# Antibody mutations against an HTH cro/C1-type domain-containing protein

The target is an HTH cro/C1-type domain-containing protein from the Patescibacteria group.

Target sequence: MKIKNITKKTLPPTVSVDEITSDFNDEDWKAVENERKYYNLVVSLRDLRHKIGLTQKELAEKANLPRATIIKVESGKRNATLETLMHMAQAMGKDLMVGLR

Starting antibody Fv, with heavy (HC) and light (LC) chains each numbered sequentially: VH: DVQLQESGPSLVKPSQTLSLTCSVTGDSITNDKWSWIRKFPGNRLEYMGYVVDERNIFYNPSLKSRISITRDTSKNQYYLDLNSVTTEDTATYYCANGPLVYWGQGTLVTVSA VL: DIVLTQSPATLSVTPGNSVSLSCRASQSVSNFLHWYQQKSHESPRLLIKAASTLQSGIPSRFSGSGSGTDFTLSINSVETEDFGMYFCQQALQPPSTFGGGTKLEIK

Computed backbone of the complex, before any changes:
């Protein structure tokens, strides 16, 4: 089973790279897919920062976060809180869209 | 702030490999992605590619069979290798950070017999 | 690749006058369009990011506008230090691409 995307009808255009969710049946498959989804989100945030021409310092200032937090989030080495990810997206003029099904 | 500086030979013969080094100060190269750009005579700029780490590298398709971008985190340096050069590869080569905010001073490389 | 066409190729202006430089993209780049200045023997200098945001440390006489395919860099009351090359750059679609440049020179 696979997690289906949030429908396009309910999403404003907020992030240049689509967020994709999928279903899993197995503990191991769920863990692997969750890491992949998180990594893709982090890469999308870093790519957006590059596309709009922001340094990590500038993003940190706009998001009211330490620069070290931006670095750790973008590296994928530490799971950020949803609030942190939302603040980063908002600082770049985007909404982070998350759904449950 | 972040500073970048290119180094390497200014003259390379056709068919050889052009090899350049970018030395980064004021930031760790592990924190972001790092780019190579070149400017031809006549003011045409070309984005060549970037490196994030050994698994996350981009090469412009126009160069992909000839280009290699690598890094050495212990030296805080990243590198450009361009194989099988011709006189058409004569350009000023720049290193830059991911969002292209910080640029090196550039180094002119002439490919000539 | 997304082609950026800059016009005019050369723009002659008397200091104190205002100018506008055009950059047109072959397809929409949304607002992921940046402007750089490059003077002789220097590296490019970011002026405007994301179509209209002035980079820190750049004089307020520089401004950017546009979205999608049609972008403008404006310089209000050109000063002698403004002469040089100006490039636009799209950052939406890899590979990133640059315009052919506009040379701003003294009339």
């Amino acid at each position: 089973m696979k997690i289906k995307n949030i429908t396009k009808k309910t999403l404003p255009p907020t992030v240049s790279v689509d967020e994709i969710t999928s279903d899993f049946n197995d503990e191991d498959w769920k863990a692997v897919e969750n890491e992949r989804k998180y990594y893709n989100l982090v890469v999308s945030l870093r790519d957006l920062r590059h596309k709009i021409g922001l340094t990590q310092k500038e993003l940190a200032e706009k998001a009211n976060l330490p620069r070290a937090t931006i670095i750790k989030v973008e590296s994928g080495k530490r799971n950020a809180t949803l609030e942190t990810l939302m603040h980063m997206a908002q600082a770049m003029g985007k909404d982070l869209m998350v759904g449950l099904r | 702030d972040v500073q970048l500086q290119e180094s390497g030979p200014s003259l390379v013969k056709p068919s050889q490999t052009l090899s350049l080094t970018c030395s980064v100060t004021g930031d760790s190269i592990t924190n972001d992605k790092w780019s190579w750009i070149r400017k031809f005579p006549g003011n045409r700029l070309e984005y060549m590619g970037y490196v994030v780490d050994e698994r996350n590298i981009f090469y412009n398709p126009s160069l992909k069979s000839r280009i290699s971008i690598t890094r050495d985190t212990s030296k805080n340096q990243y590198y450009l290798d361009l194989n099988s050069v011709t006189t058409e590869d004569t350009a000023t080569y720049y290193c830059a950070n991911g969002p292209l905010v910080y640029w090196g001073q550039g180094t002119l490389v002439t490919v000539s017999a | 690749d997304i082609v950026l066409t800059q016009s005019p190729a050369t723009l002659s202006v008397t200091p104190g006058n205002s100018v506008s430089l055009s950059c047109r993209a072959s397809q929409s780049v949304s607002n992921f369009l940046h402007w750089y200045q490059q003077k002789s023997h220097e590296s490019p200098r970011l002026l405007i990011k994301a179509a209209s945001t002035l980079q820190s440390g750049i004089p307020s006489r520089f401004s950017g506008s546009g979205s999608g395919t049609d972008f403008t860099l404006s310089i209000n009351s050109v000063e002698t230090e403004d002469f040089g090359m100006y490039f636009c750059q799209q950052a939406l679609q890899p590979p990133s691409t640059f315009g052919g440049g506009t040379k701003l020179e003294i009339k």

All structures and binding effects described here are computed, and none has been measured.

## The surface around target R46, H50 and T55

What does HC K33R/Y102I do in round 1, given that HC K33 rests against target H50 and HC Y102 against target T55?

Predicted affinity decreases, so the starting antibody remains the working design. The variant has no reliably modelled pose. Arginine keeps the charge but adds bulk, and isoleucine gives up the aromatic ring, so either could spoil the fit.

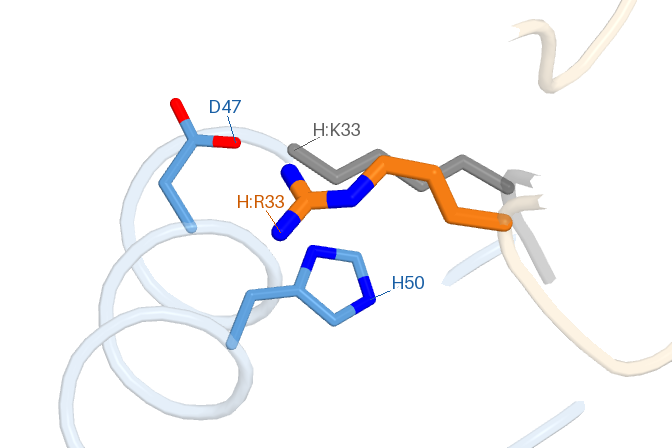
HC K33R is overlaid on the earlier pose beside target D47 and H50, with the old side chain gray, the new one orange and target residues blue. Each close-up shows one of several predicted models, with close polar atoms joined by dashes; only those that persist from model to model count as bonds in the text.

Round 2 removes the HC Y102 side chain from target T55 and enlarges LC A50, which lies against target I52. How does HC Y102G/LC A50V fare?

The pair is computed to be unfavorable and is dropped. Its contacts are uncertain, but glycine may sacrifice packing, or valine may crowd its neighbors.

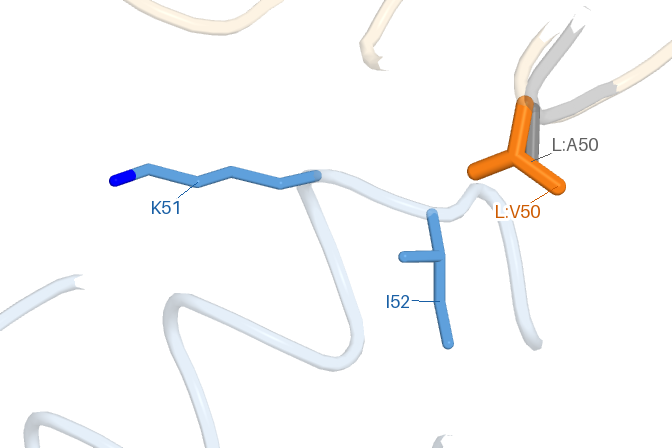
LC A50V is overlaid on the earlier pose near target K51 and I52.

HC V52, in CDR-H2, only grazes target R46. What follows from HC V52F in round 3?

Predicted affinity increases, and the mutation joins the working design. HC F52 now packs against target R46, while HC K33 gains a hydrogen bond to target H50. The ring probably fills space that valine cannot, and aromatic faces generally pair well with arginine.

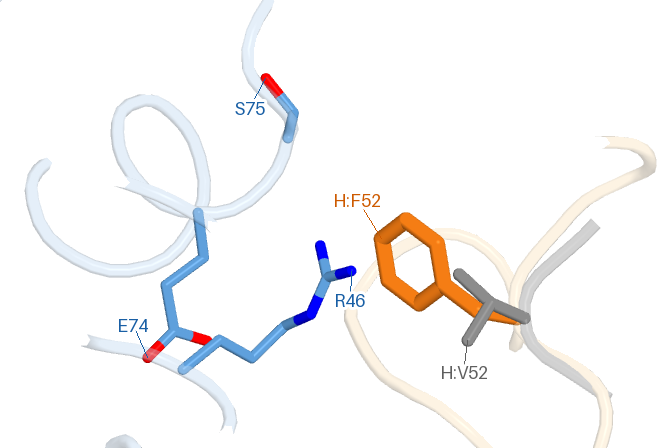
HC V52F is shown with target R46, E74 and S75.

## The light-chain patch and the heavy-chain rim

LC F32, in CDR-L1, nestles against target L48, K51 and I52. What happens when round 4 adds a hydroxyl through LC F32Y?

The calculation strongly disfavors it, and phenylalanine stays. No dependable pose emerges, but this largely nonpolar patch may offer the hydroxyl neither room nor a hydrogen-bond partner.

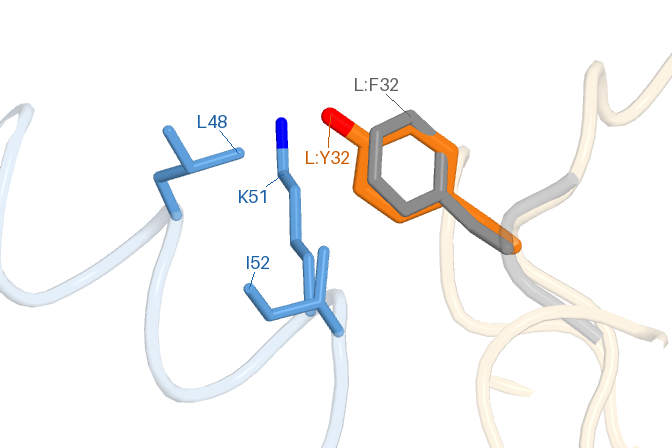
LC F32Y is overlaid on the earlier pose among target L48, K51 and I52.

Round 5 changes the same ring together with LC L92, a CDR-L3 residue that brushes target K51. What is the effect of LC F32Y/L92N?

Predicted affinity decreases sharply, and neither mutation is kept. The new contacts cannot be assigned. LC F32Y could account for the loss by itself, so this round says little about the asparagine.

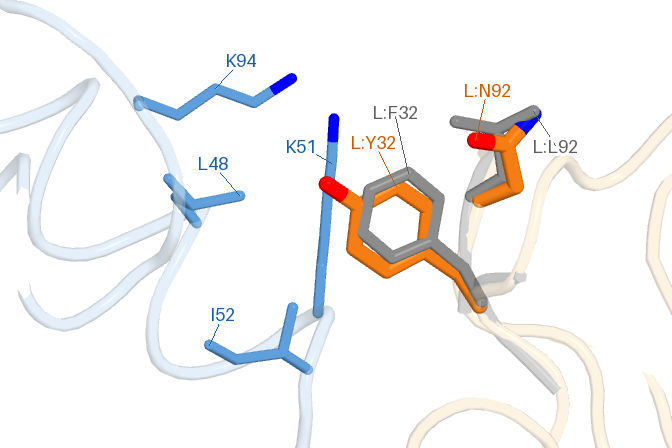
LC F32Y/L92N is overlaid on the earlier pose with target L48, K51, I52 and K94.

HC I29 has no stable target contact, while HC N56 lightly touches target Y39 and R46. Where does HC I29V/N56D lead in round 6?

It is computed to be highly unfavorable and is discarded. An aspartate near an arginine could form a salt bridge, but there is no trustworthy pose to show one, and the old contacts do not explain the loss.

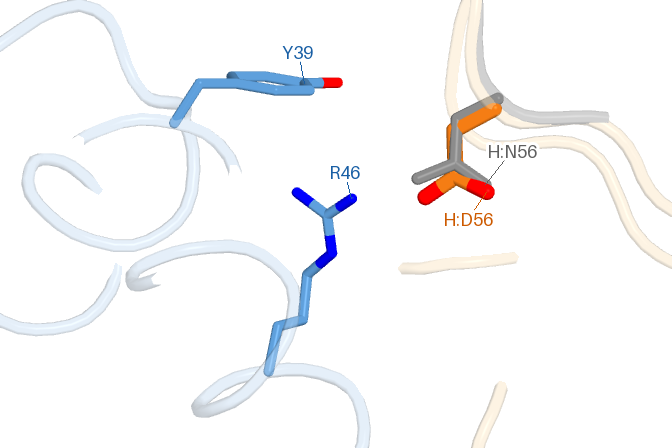
HC N56D is overlaid on the earlier pose beside target Y39 and R46.

What about LC L92N/P94L in round 7, where LC L92 skims target K51 and LC P94 makes no lasting target contact?

The pair is strongly disfavored by the calculation, leaving the working design unchanged. Its placement is uncertain. Losing proline might loosen CDR-L3, although that effect cannot be separated from the change at LC 92.

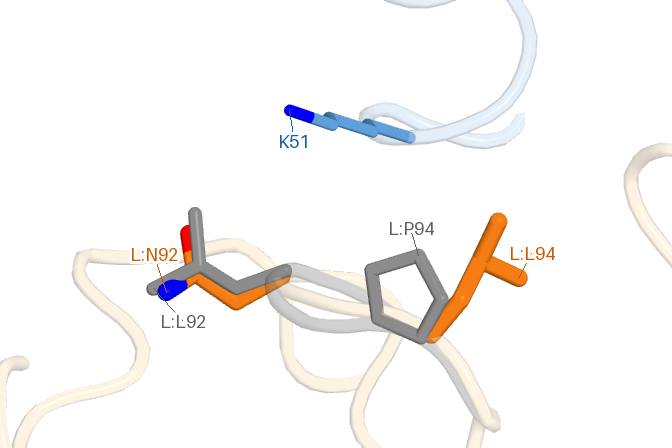
LC L92N/P94L is overlaid on the earlier pose near target K51.

HC D27 forms a salt bridge with target R67, HC N31 makes a backbone hydrogen bond with target Q56 and touches I71, and HC R55 leans on target Y39. How does round 8 turn out with HC D27N/N31L/R55V?

There is a large decrease in predicted affinity, and all three original residues stay. No reliable pose is available. Neutral asparagine cannot preserve the salt bridge, but either nonpolar replacement could also contribute.

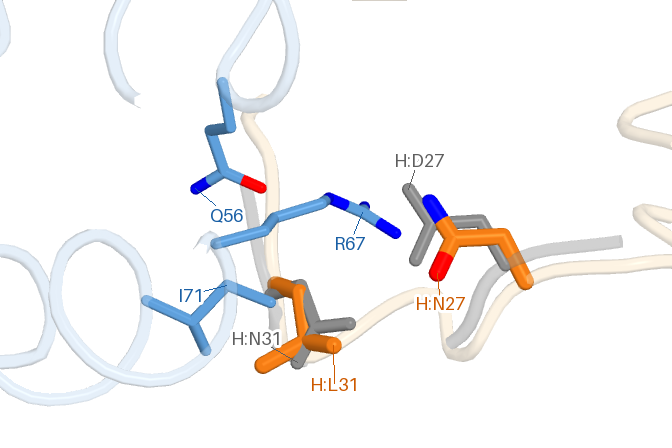
HC D27N/N31L is overlaid on the earlier pose with target Q56, R67 and I71.

Round 9 makes LC L92N alone. How much does replacing this leucine matter, given its faint contact with target K51?

The mutation is computed to be very unfavorable and is set aside, with no clear pose. So slight a contact does not explain so large a loss; the leucine may help shape its loop in this background.

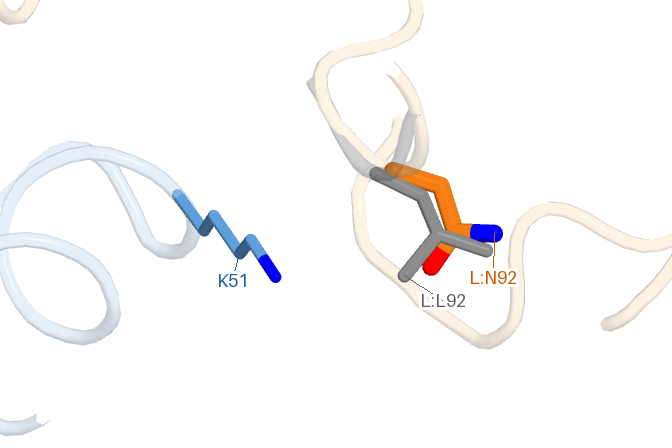
LC L92N is overlaid on the earlier pose beside target K51.

## Contacts around target Y39, R46, K51 and I52

In round 10, HC N56D/LC L92F puts an acid at the fringe of target Y39 and R46, and a ring where leucine grazes target K51. What results?

Predicted affinity decreases steeply, so the pair is dropped. With the contacts unresolved, neither mutation can be blamed individually. Keeping LC 92 hydrophobic is evidently not enough in this combination.

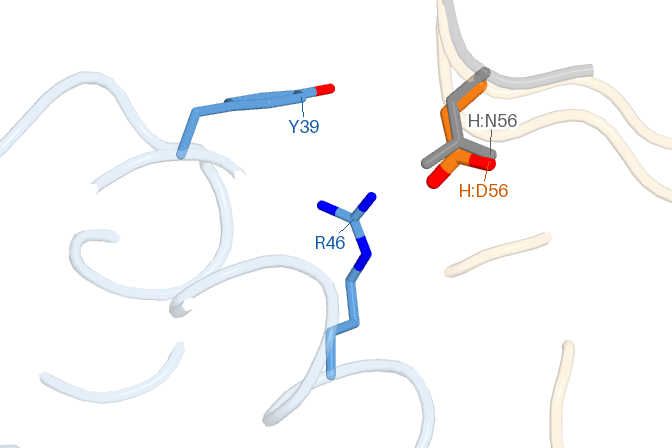
HC N56D is overlaid on the earlier pose near target Y39 and R46.

HC N31 meets target Q56 and I71, HC V101 rests on target T55, and LC L92 brushes target K51. What does round 11 yield with HC N31R/V101M/LC L92M?

The calculation heavily disfavors the set, and it is not retained. Its pose is unreliable. Arginine might be repelled by nearby target R67, or the flexible methionines might fit less well than the branched residues they replace.

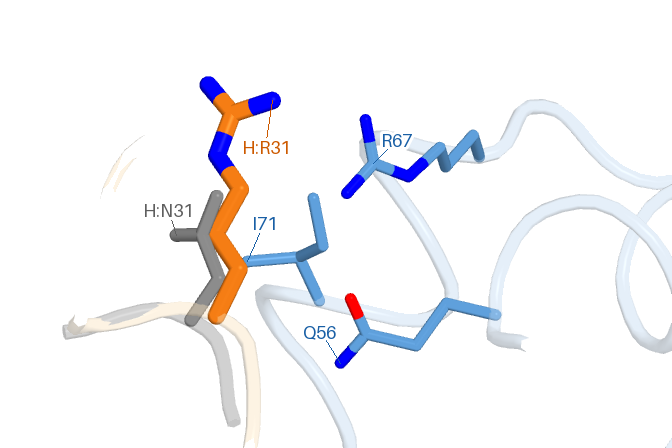
HC N31R is overlaid on the earlier pose with target Q56, R67 and I71.

Round 12 alters HC R55 on target Y39, HC N56 near target Y39 and R46, and LC F32 on target L48, K51 and I52. How does HC R55L/N56D/LC F32Q compare with the working design?

It is computed to be strongly unfavorable and is abandoned. The new contacts are unknown. Polar glutamine would probably cover the nonpolar patch poorly, in keeping with the tyrosine result, though the HC mutations may share responsibility.

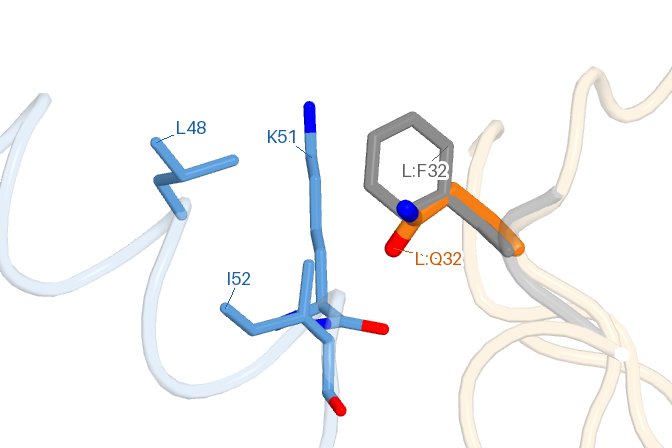
LC F32Q is overlaid on the earlier pose among target L48, K51 and I52.

In the working design, LC A50 of CDR-L2 just reaches target I52. What does the longer side chain of LC A50L bring in round 13?

Predicted affinity decreases greatly, and alanine stays. Although the pose is doubtful, a shortage of room would fit both this result and the valine-containing variant of round 2.

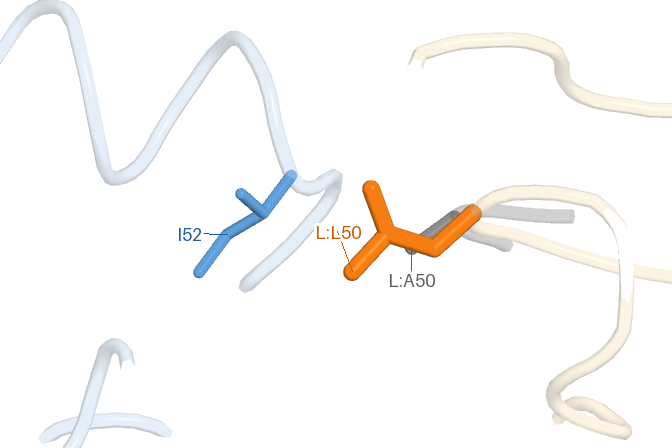
LC A50L is shown with target I52.

Round 14 combines HC N56D/LC S30E/L92N. With HC N56 grazing target Y39 and R46, LC S30 lacking a steady contact and LC L92 skimming target K51, which way does the prediction move?

Predicted affinity increases greatly, and all three mutations enter the working design. HC D56 forms a salt bridge with target R46, LC N92 makes a backbone hydrogen bond with target K51, and LC E30 finds no stable target partner. HC K33 loses its hydrogen bond to target H50 and now lies near the like charge of R46.

The new bonds plausibly help, yet LC L92N alone and every earlier set containing HC N56D are strongly disfavored. The gain therefore seems to depend on the combination, for reasons the contacts do not reveal.

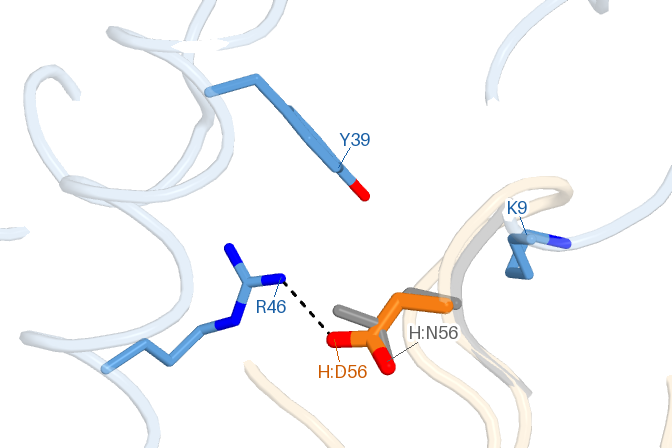
HC N56D is shown with target K9, Y39 and R46, with the old binder overlaid on the new pose.

HC K33 now packs against target R46 and H50 and forms a salt bridge with D47, while sitting close to the positive charge of R46. HC I29 still has no steady target contact. What does HC I29V/K33A do in round 15?

The pair is favored by the calculation and is kept. HC A33 only brushes target H50, and HC V29 makes no lasting contact. Relief from repulsion by target R46 may outweigh the lost salt bridge and packing. That would fit round 1, where arginine keeps the charge, but neither round isolates this position.

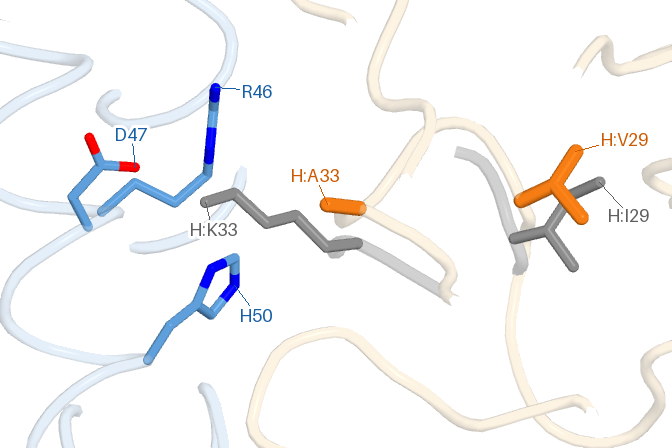
HC I29V/K33A is shown with target R46, D47 and H50.

## The whole interface

The best design overall carries HC I29V/K33A/V52F/N56D and LC S30E/L92N, and the calculation strongly favors it over the starting antibody.

Final sequence: VH: DVQLQESGPSLVKPSQTLSLTCSVTGDSVTNDAWSWIRKFPGNRLEYMGYVFDERDIFYNPSLKSRISITRDTSKNQYYLDLNSVTTEDTATYYCANGPLVYWGQGTLVTVSA VL: DIVLTQSPATLSVTPGNSVSLSCRASQSVENFLHWYQQKSHESPRLLIKAASTLQSGIPSRFSGSGSGTDFTLSINSVETEDFGMYFCQQANQPPSTFGGGTKLEIK

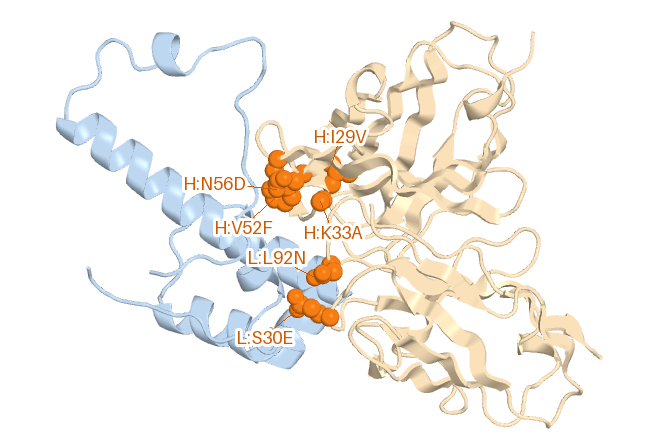
The whole final complex is shown with the target pale blue, the binder pale orange and side chains that differ from the start as orange spheres.

The predictions favor acidic residues facing the target's arginines: HC D27 at R67, HC D32 at R49 and HC D56 at R46. They also favor an aromatic ring at HC 52, which in the final design packs against target R46 and S75. A small, neutral residue appears to suit nearby HC 33.

Along target H50 to T55, the modelled interface rests on packing by HC P99, V101 and Y102 and LC F32, A50 and A91. LC H34, K49 and N92 add hydrogen bonds involving backbone atoms, and LC K49 pairs with target E58. HC D56 and LC N92 are favored only in designs that carry both along with LC E30, so the three are best treated as a set.

The predictions argue against polar groups at LC 32 and bulk at LC 50. Less firmly, because those mutations come in groups, they argue against replacing HC D27, N31, R55, V101 or Y102.